A leucine in a loop at the very start of the target's chain offers a greasy side chain to the helices of a 68-residue minibinder. The target is large ribosomal subunit protein bL25 from Syntrophomonadaceae, possibly a single domain of it. Every structure and outcome here is a computed view of the interface, not a laboratory measurement.

Target sequence: MALAQTLNCKKRELKTKGHRNELKRNEWVPAVLYGKGQPSVPITLGQRELIRVFNQYGSRGLFSLNIEDEKEPVIALIREIQKKPVSGDVVHIDFLTVDMTEKLTSTVSVYILGDEEVIKKGAVLQSGAKEVEVSCLPADLPDYISCDVSNLNIGDKVTVADLEVPEGVELLTDPESQVAAILAPAKAEEEETEEGEEATEEDAAEENNEE

Starting binder: SYQERLIEEAVRRFKEAMRETNSVERMRRIMKRLLREYLELLDKKSYERLFIIFSELFMEFKRRVASQ

Predicted complex (target, then binder):
């Protein structure tokens, strides 16, 4: 379930790269707010507030944008964050306005739970899709979807169709897409002398270590 | 206005629920149920105001529970 985190914003003039670099030096982050049937609105946010909000609540979910000189806040989600490659500093944000009364489409992370139980059984966990696409009302948008694999055995797999989603959330990702699979742990000692033309009769205690 | 009275009613019900539980998960379910109920009754603007108010109250509730 999504909550709205408040961010205080100011309108800004859309200007050259040099102006945007000046905003960053003065602890302001440029952003753009766009939405249904309206022209984009260039805004700026305080860097210190943004860092605090992102550290405490993350950058996913809904935001209530209090724009200076506007009477009412705007509910939006982040569509894109641009960051510097090494420092990770936020250099620009795209916000998309949200109509709380209409369904939206978004991607949600899938987290695997109970992988330690799989390791205790001596099995290997193979990861598949790490995100799924969902449709829901904005208030129903989950932070993530969990996939508990603690009770699965070697040879079992989990597809998108098997995921448990909160009420009001519809999965759009192909239901046959794999999320996780439990594989046998044994590694065969590799004897390769694969010359040749021999059909290999593997007792395939072979482990696939890709995740 | 009628919309304002509905918002006041919804907030009162939310605050009553906050006093009656210390479970974040139960409070989350109550919030979800109330939002669905008032989606049918409020216009878009009023519903969005209610959502912001509920978000603030829920974050206060979470802080209260975490400090126990």
């Amino acid at each position: 379930m999504a909550l709205a985190q408040t961010l205080n914003c100011k309108k800004r003039e859309l200007k050259t790269k040099g102006h945007r670099n000046e905003l960053k030096r003065n602890e302001w982050v440029p952003a753009v707010l766009y939405g249904k049937g309206q022209p984009s609105v260039p805004i700026t946010l305080g860097q210190r507030e943004l860092i605090r909000v992102f550290n405490q609540y993350g950058s996913r979910g809904l935001f209530s944008l209090n724009i200076e000189d506007e009477k009412e806040p705007v509910i939006a989600l982040i569509r894109e964050i641009q960051k510097k490659p090494v420092s990770g500093d936020v250099v620009h944000i795209d916000f998309l306005t949200v109509d709380m009364t209409e369904k939206l489409t978004s991607t949600v992370s899938v987290y695997i739970l109970g992988d330690e139980e799989v390791i205790k059984k001596g099995a290997v966990l193979q990861s598949g899709a790490k995100e799924v696409e969902v449709s829901c009302l904005p208030a129903d948008l989950p932070d993530y979807i969990s996939c508990d694999v603690s009770n699965l055995n070697i040879g079992d797999k989990v597809t998108v169709a098997d995921l448990e989603v909160p009420e009001g959330v519809e999965l759009l990702t192909d239901p046959e897409s794999q999320v996780a699979a439990i594989l046998a742990p044994a590694k065969a000692e590799e004897e390769e002398t694969e010359e040749g033309e021999e059909a290999t009769e593997e007792d395939a205690a072979e482990e696939n270590n890709e995740e | 206005s009628y919309q304002e009275r509905l918002i006041e009613e919804a907030v009162r019900r939310f605050k009553e629920a906050m006093r009656e539980t210390n479970s974040v998960e139960r409070m989350r379910r109550i919030m979800k149920r109330l939002l669905r109920e008032y989606l049918e009754l409020l216009d878009k603007k009023s519903y969005e105001r209610l959502f912001i108010i509920f978000s603030e109250l829920f974050m206060e509730f979470k802080r209260r529970v975490a400090s126990q």

At the start, binder helix 2 meets the target's M1 and that leucine, L3, and forms salt bridges with target D140 and E167. Helix 3 runs from target D99, M100 and T101 past I75 to L3, A4 and Q5. Each round makes substitutions in the best design so far.

The first round makes L35K, and predicted affinity falls sharply. Binder L35, on helix 2, only grazes target M1 and A139, yet with lysine the binder cannot be placed reliably. A charge probably sits badly among these nonpolar neighbors, and leucine stays.

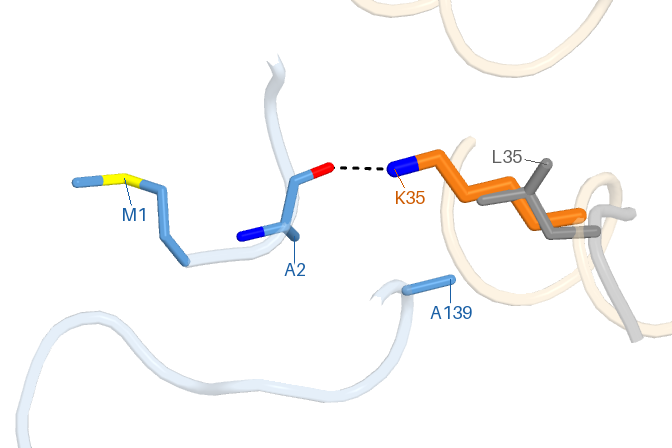
L35K beside target M1, A2 and A139, with the old side chain gray, the new one orange and target residues blue. These views use one predicted model apiece and draw its polar contacts as dashes; the text follows the consensus of the predictions, so the two can differ.

The L39S/I52S/M59L variant may well bind far less tightly, and its position on the target becomes uncertain. Beforehand, L39 rests on target T101, I52 on target S64, P73 and I75, and M59 on target Q5. Two small polar serines plausibly give up too much nonpolar surface, though no substitution is isolated. All are dropped.

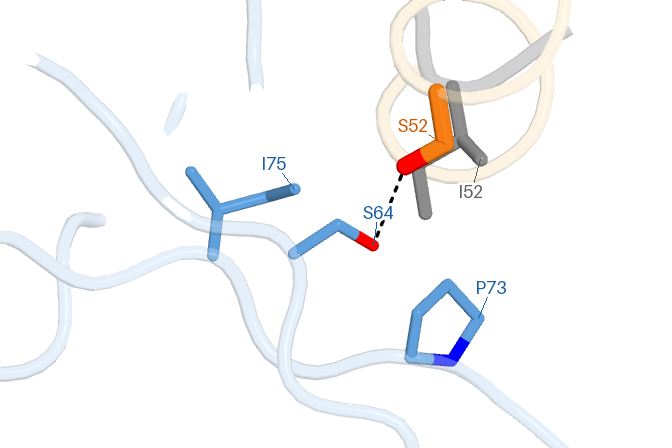
I52S with target S64, P73 and I75.

With R28K/M59Y/K62Q, the binder is predicted to outperform the starting design. K28 keeps the arginine's contact with target M1, and position 62 has no steady partner before or after. The clearest change is on helix 3, where Y59 reaches target L3 and Y57 and hydrogen-bonds to target Q5. That may help, but the credit belongs to the set, which becomes the best design so far.

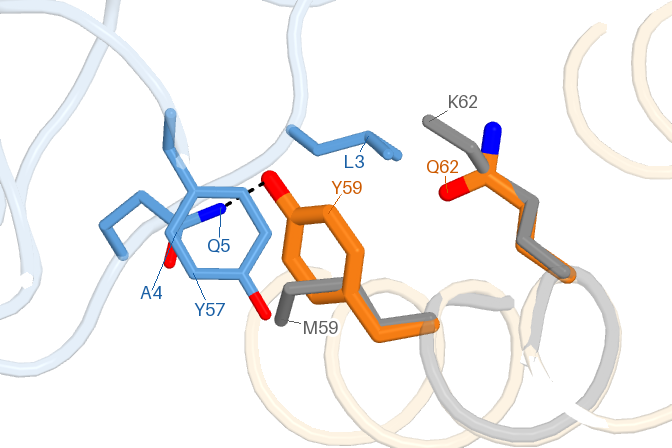
M59Y and K62Q near target L3, A4, Q5 and Y57.

With E48Y, the modelled hold on the target loosens greatly. Binder E48, on helix 3, touches target I75 and M100 and bonds to the M100 backbone, but lies near the like charge of target D99. Tyrosine removes that repulsion and adds hydrogen bonds to target D99 and the V98 backbone, while binder F51 loses target A2. These contacts do not explain so large a drop. Glutamate stays.

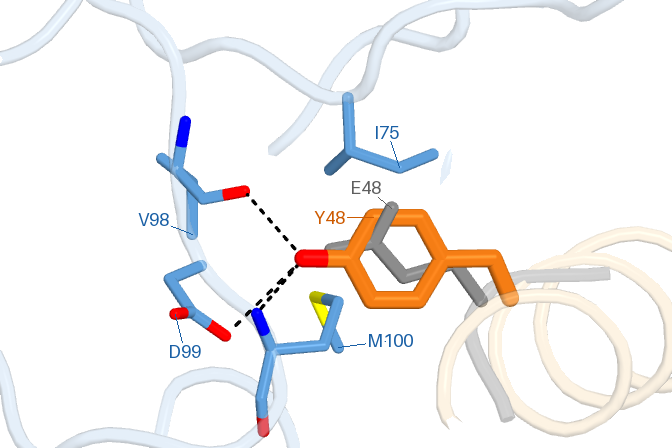
E48Y among target I75, V98, D99 and M100.

As a result of R36H/S55N/F58A, predicted affinity increases. On helix 2, H36 trades the arginine's salt bridges with target D140 and E167 for a hydrogen bond to D140. On helix 3, N55 keeps the serine's bond to the target A4 backbone, and A58 still touches target L3. Elsewhere, binder K28 gains target L3 and a salt bridge to target D143, and binder K32 meets D140. Smaller side chains at 36 and 58 may let the helices settle differently. All three substitutions carry forward.

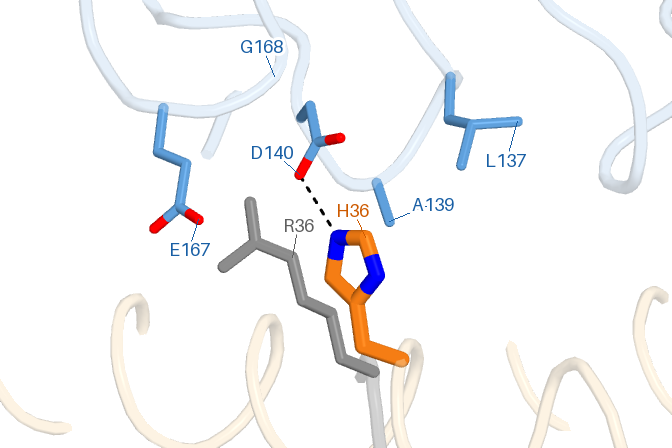
R36H near target L137, A139, D140, E167 and G168.

Next, N55E/Y59E/V65I is expected to bind far less tightly than the best design so far. E55 bonds to the backbone of target L3 and A4, E59 swaps the tyrosine's contacts for a hydrogen bond to target T6, and position 65 stays clear of the target. Meanwhile, binder K32 loses target M1 and its salt bridge to target D140. The added acids may suit this largely nonpolar stretch poorly, and the set is discarded.

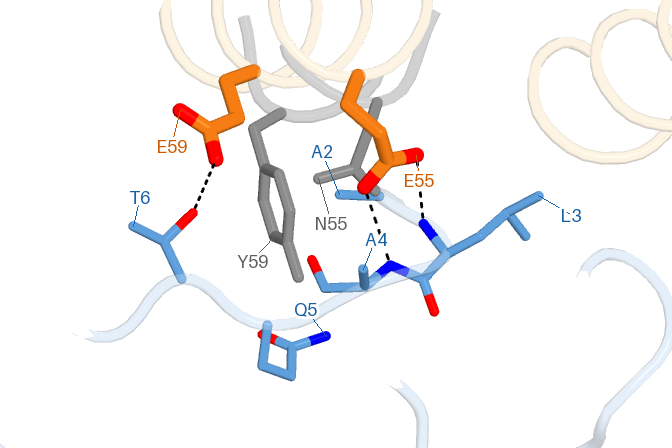
N55E and Y59E along target A2, L3, A4, Q5 and T6.

With Q62L, the binder performs about the same in the prediction. Either side chain, late in helix 3, merely brushes target L3, so extra greasiness seems to have little to work with. Glutamine remains.

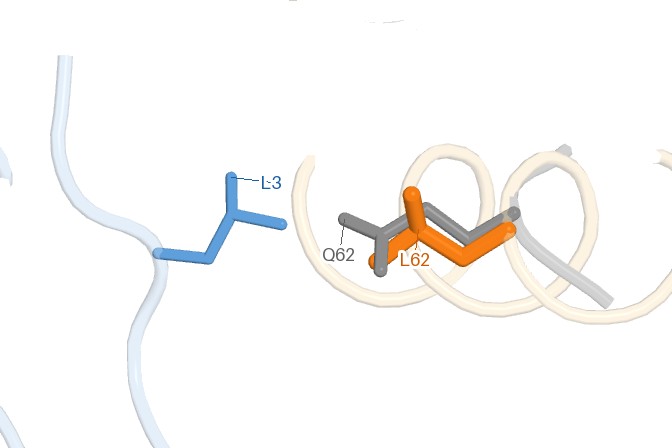
Q62L beside target L3.

With L35M/K44Y/Y59I, the computed hold is essentially unchanged. M35 keeps target M1 but loses A139, Y44 gives up the lysine's salt bridge to target D99, and I59 only skims target L3 and A4. Binder F51 gains target M1. Either the lost contacts matter little or the effects offset one another. The set is not kept.

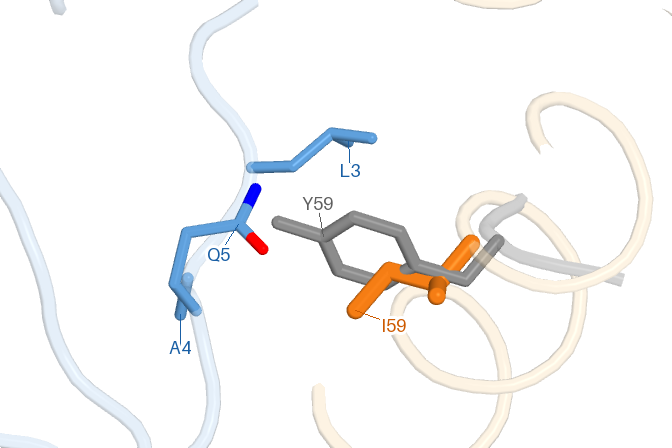
Y59I near target L3, A4 and Q5.

Y59L raises predicted affinity. The tyrosine lies against target L3 and A4 and hydrogen-bonds to the A4 backbone and Q5, whereas leucine keeps only the contact with L3. Binder E25 also comes near the like charge of target D143, so the contacts alone do not account for the gain. Leucine may fit L3 more comfortably, and it generally favors a helix. This single substitution gives the new best design so far.

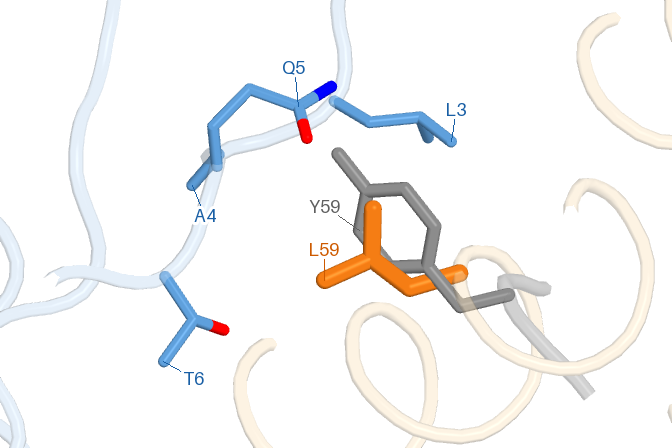
Y59L with target L3, A4, Q5 and T6.

The L35Y/Y47D/A58L variant may well bind much less tightly. Y35 leaves target M1 for M100, D47 hardly reaches target M100 and T101, where the tyrosine rested, and L58 still meets target L3. Binder M31 loses L3, and binder L39 and K44 both lose T101. Added bulk and the replacement of a ring with an acid could each unseat the helices. None carries forward.

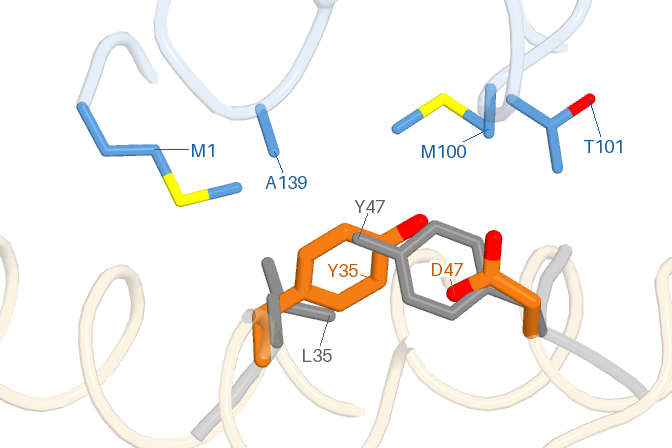
L35Y and Y47D with target M1, M100, T101 and A139.

With M27L, the binder is predicted to match the best design so far. On helix 2, M27 has only a glancing contact with target L3, and leucine has no steady one. The position appears peripheral, and methionine stays.

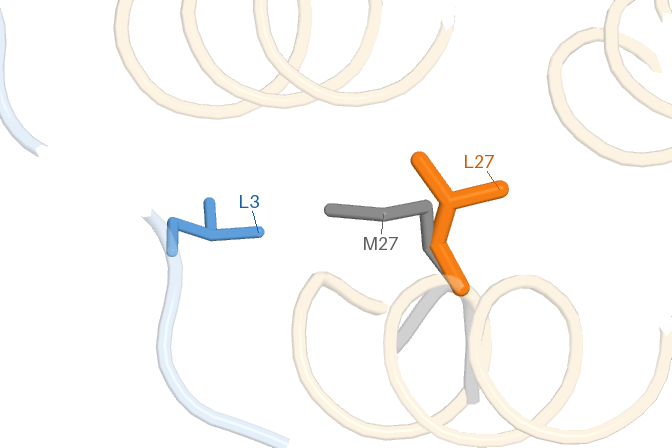
M27L near target L3.

With K32Y/H36R/N55M, the modelled hold loosens drastically, and no dependable binding arrangement emerges. The substitutions remove K32's salt bridge and H36's hydrogen bond to target D140, along with N55's bond to the target A4 backbone. Arginine at 36 was accommodated in the starting design, which makes the other two more suspect, though neither is tested alone. The set is dropped.

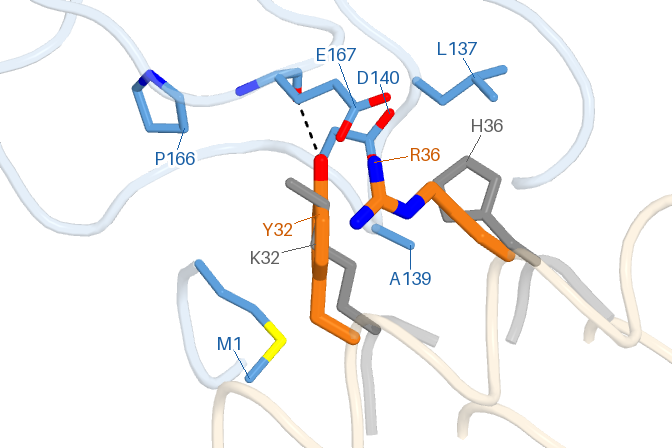
K32Y and H36R near target M1, L137, A139, D140, P166 and E167.

As a result of Y47R/F51Y/A58F, predicted affinity decreases steeply, and the binder again has no clear placement. Beforehand, Y47 covers target M100 and T101, F51 nestles among target A4, I75 and M100, and A58 touches target L3. A charge at 47 or a buried hydroxyl at 51 could be costly, while phenylalanine at 58 was tolerated earlier, in a different setting. None is retained.

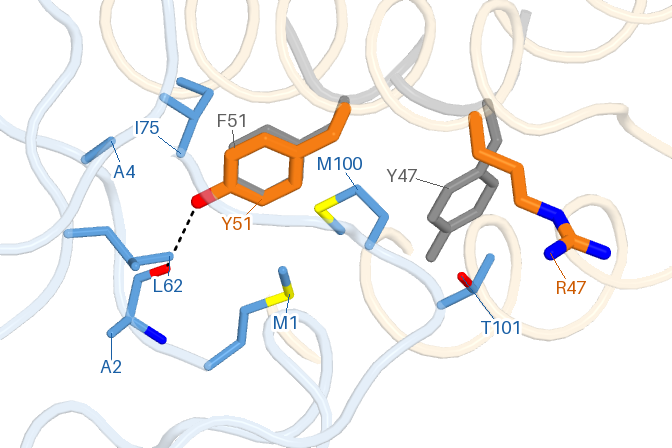
F51Y and Y47R with target M1, A2, A4, L62, I75, M100 and T101.

Taken alone, K32R may well bind as tightly as the best design so far. Arginine preserves the contact with target M1 and the salt bridge to target D140. It adds a bond to the target E167 backbone, while binder E48 loses a salt bridge to target K36. Either positive side chain seems to serve, and lysine stays.

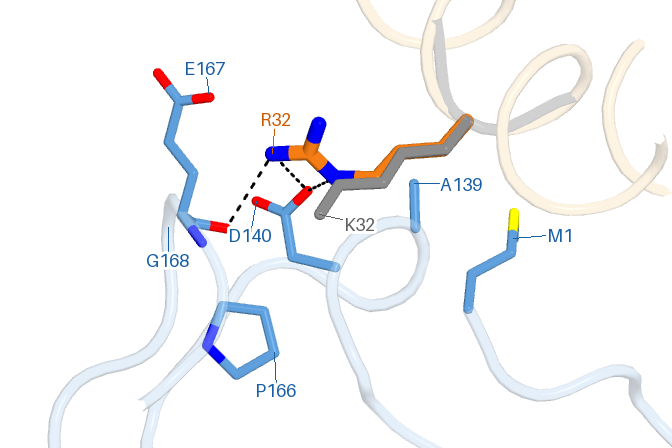
K32R near target M1, A139, D140, P166, E167 and G168.

With M27V, predicted performance stays about level. Valine gives up the faint contact with target L3, and binder Q62 picks up a hydrogen bond to target Y57. Position 27 again seems to matter little, and the substitution is not adopted.

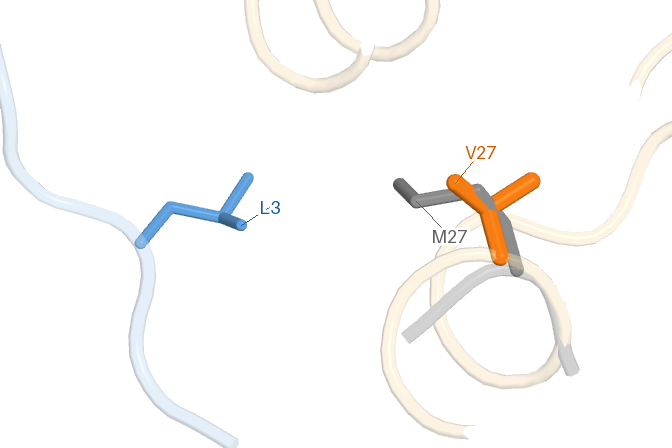
M27V near target L3.

The best design overall is the one from the Y59L round, carrying R28K/R36H/S55N/F58A/M59L/K62Q. Its interface is modelled with confidence, and it is predicted to bind far better than the starting design.

Final binder: SYQERLIEEAVRRFKEAMRETNSVERMKRIMKRLLHEYLELLDKKSYERLFIIFNELALEFQRRVASQ

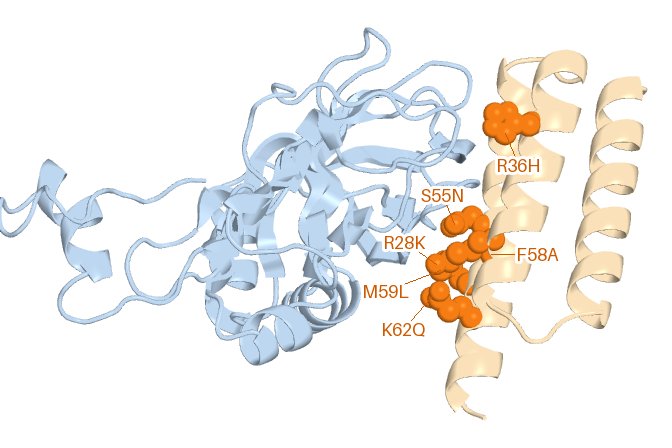
The whole final complex, with the target pale blue, the binder pale orange and side chains that differ from the start as orange spheres.

For this target, the predictions favor nonpolar cover over two patches. Binder M31, L35, A58 and L59 meet the M1 and L3 region of the target, and leucine at 59 beats tyrosine despite making no hydrogen bond. Binder L39, Y47, F51 and I52 supply aliphatic and aromatic side chains for target P73, I75, M100 and T101.

Around these patches, the favored design uses polar partners: K28 for target D143, lysine or arginine at 32 and H36 for target D140, K44 for target D99 and E102, E48 for target K36, and N55 for the target A4 backbone. Positions 27 and 62 tolerate the substitutions tried there singly.

The predictions argue most clearly against lysine at 35 and tyrosine at 48. Less certainly, because these came in groups, they disfavor serines at 39 and 52, acids at 55 and 59, tyrosine at 32, 35 or 51, methionine at 55, a charge at 47, and renewed bulk at 58.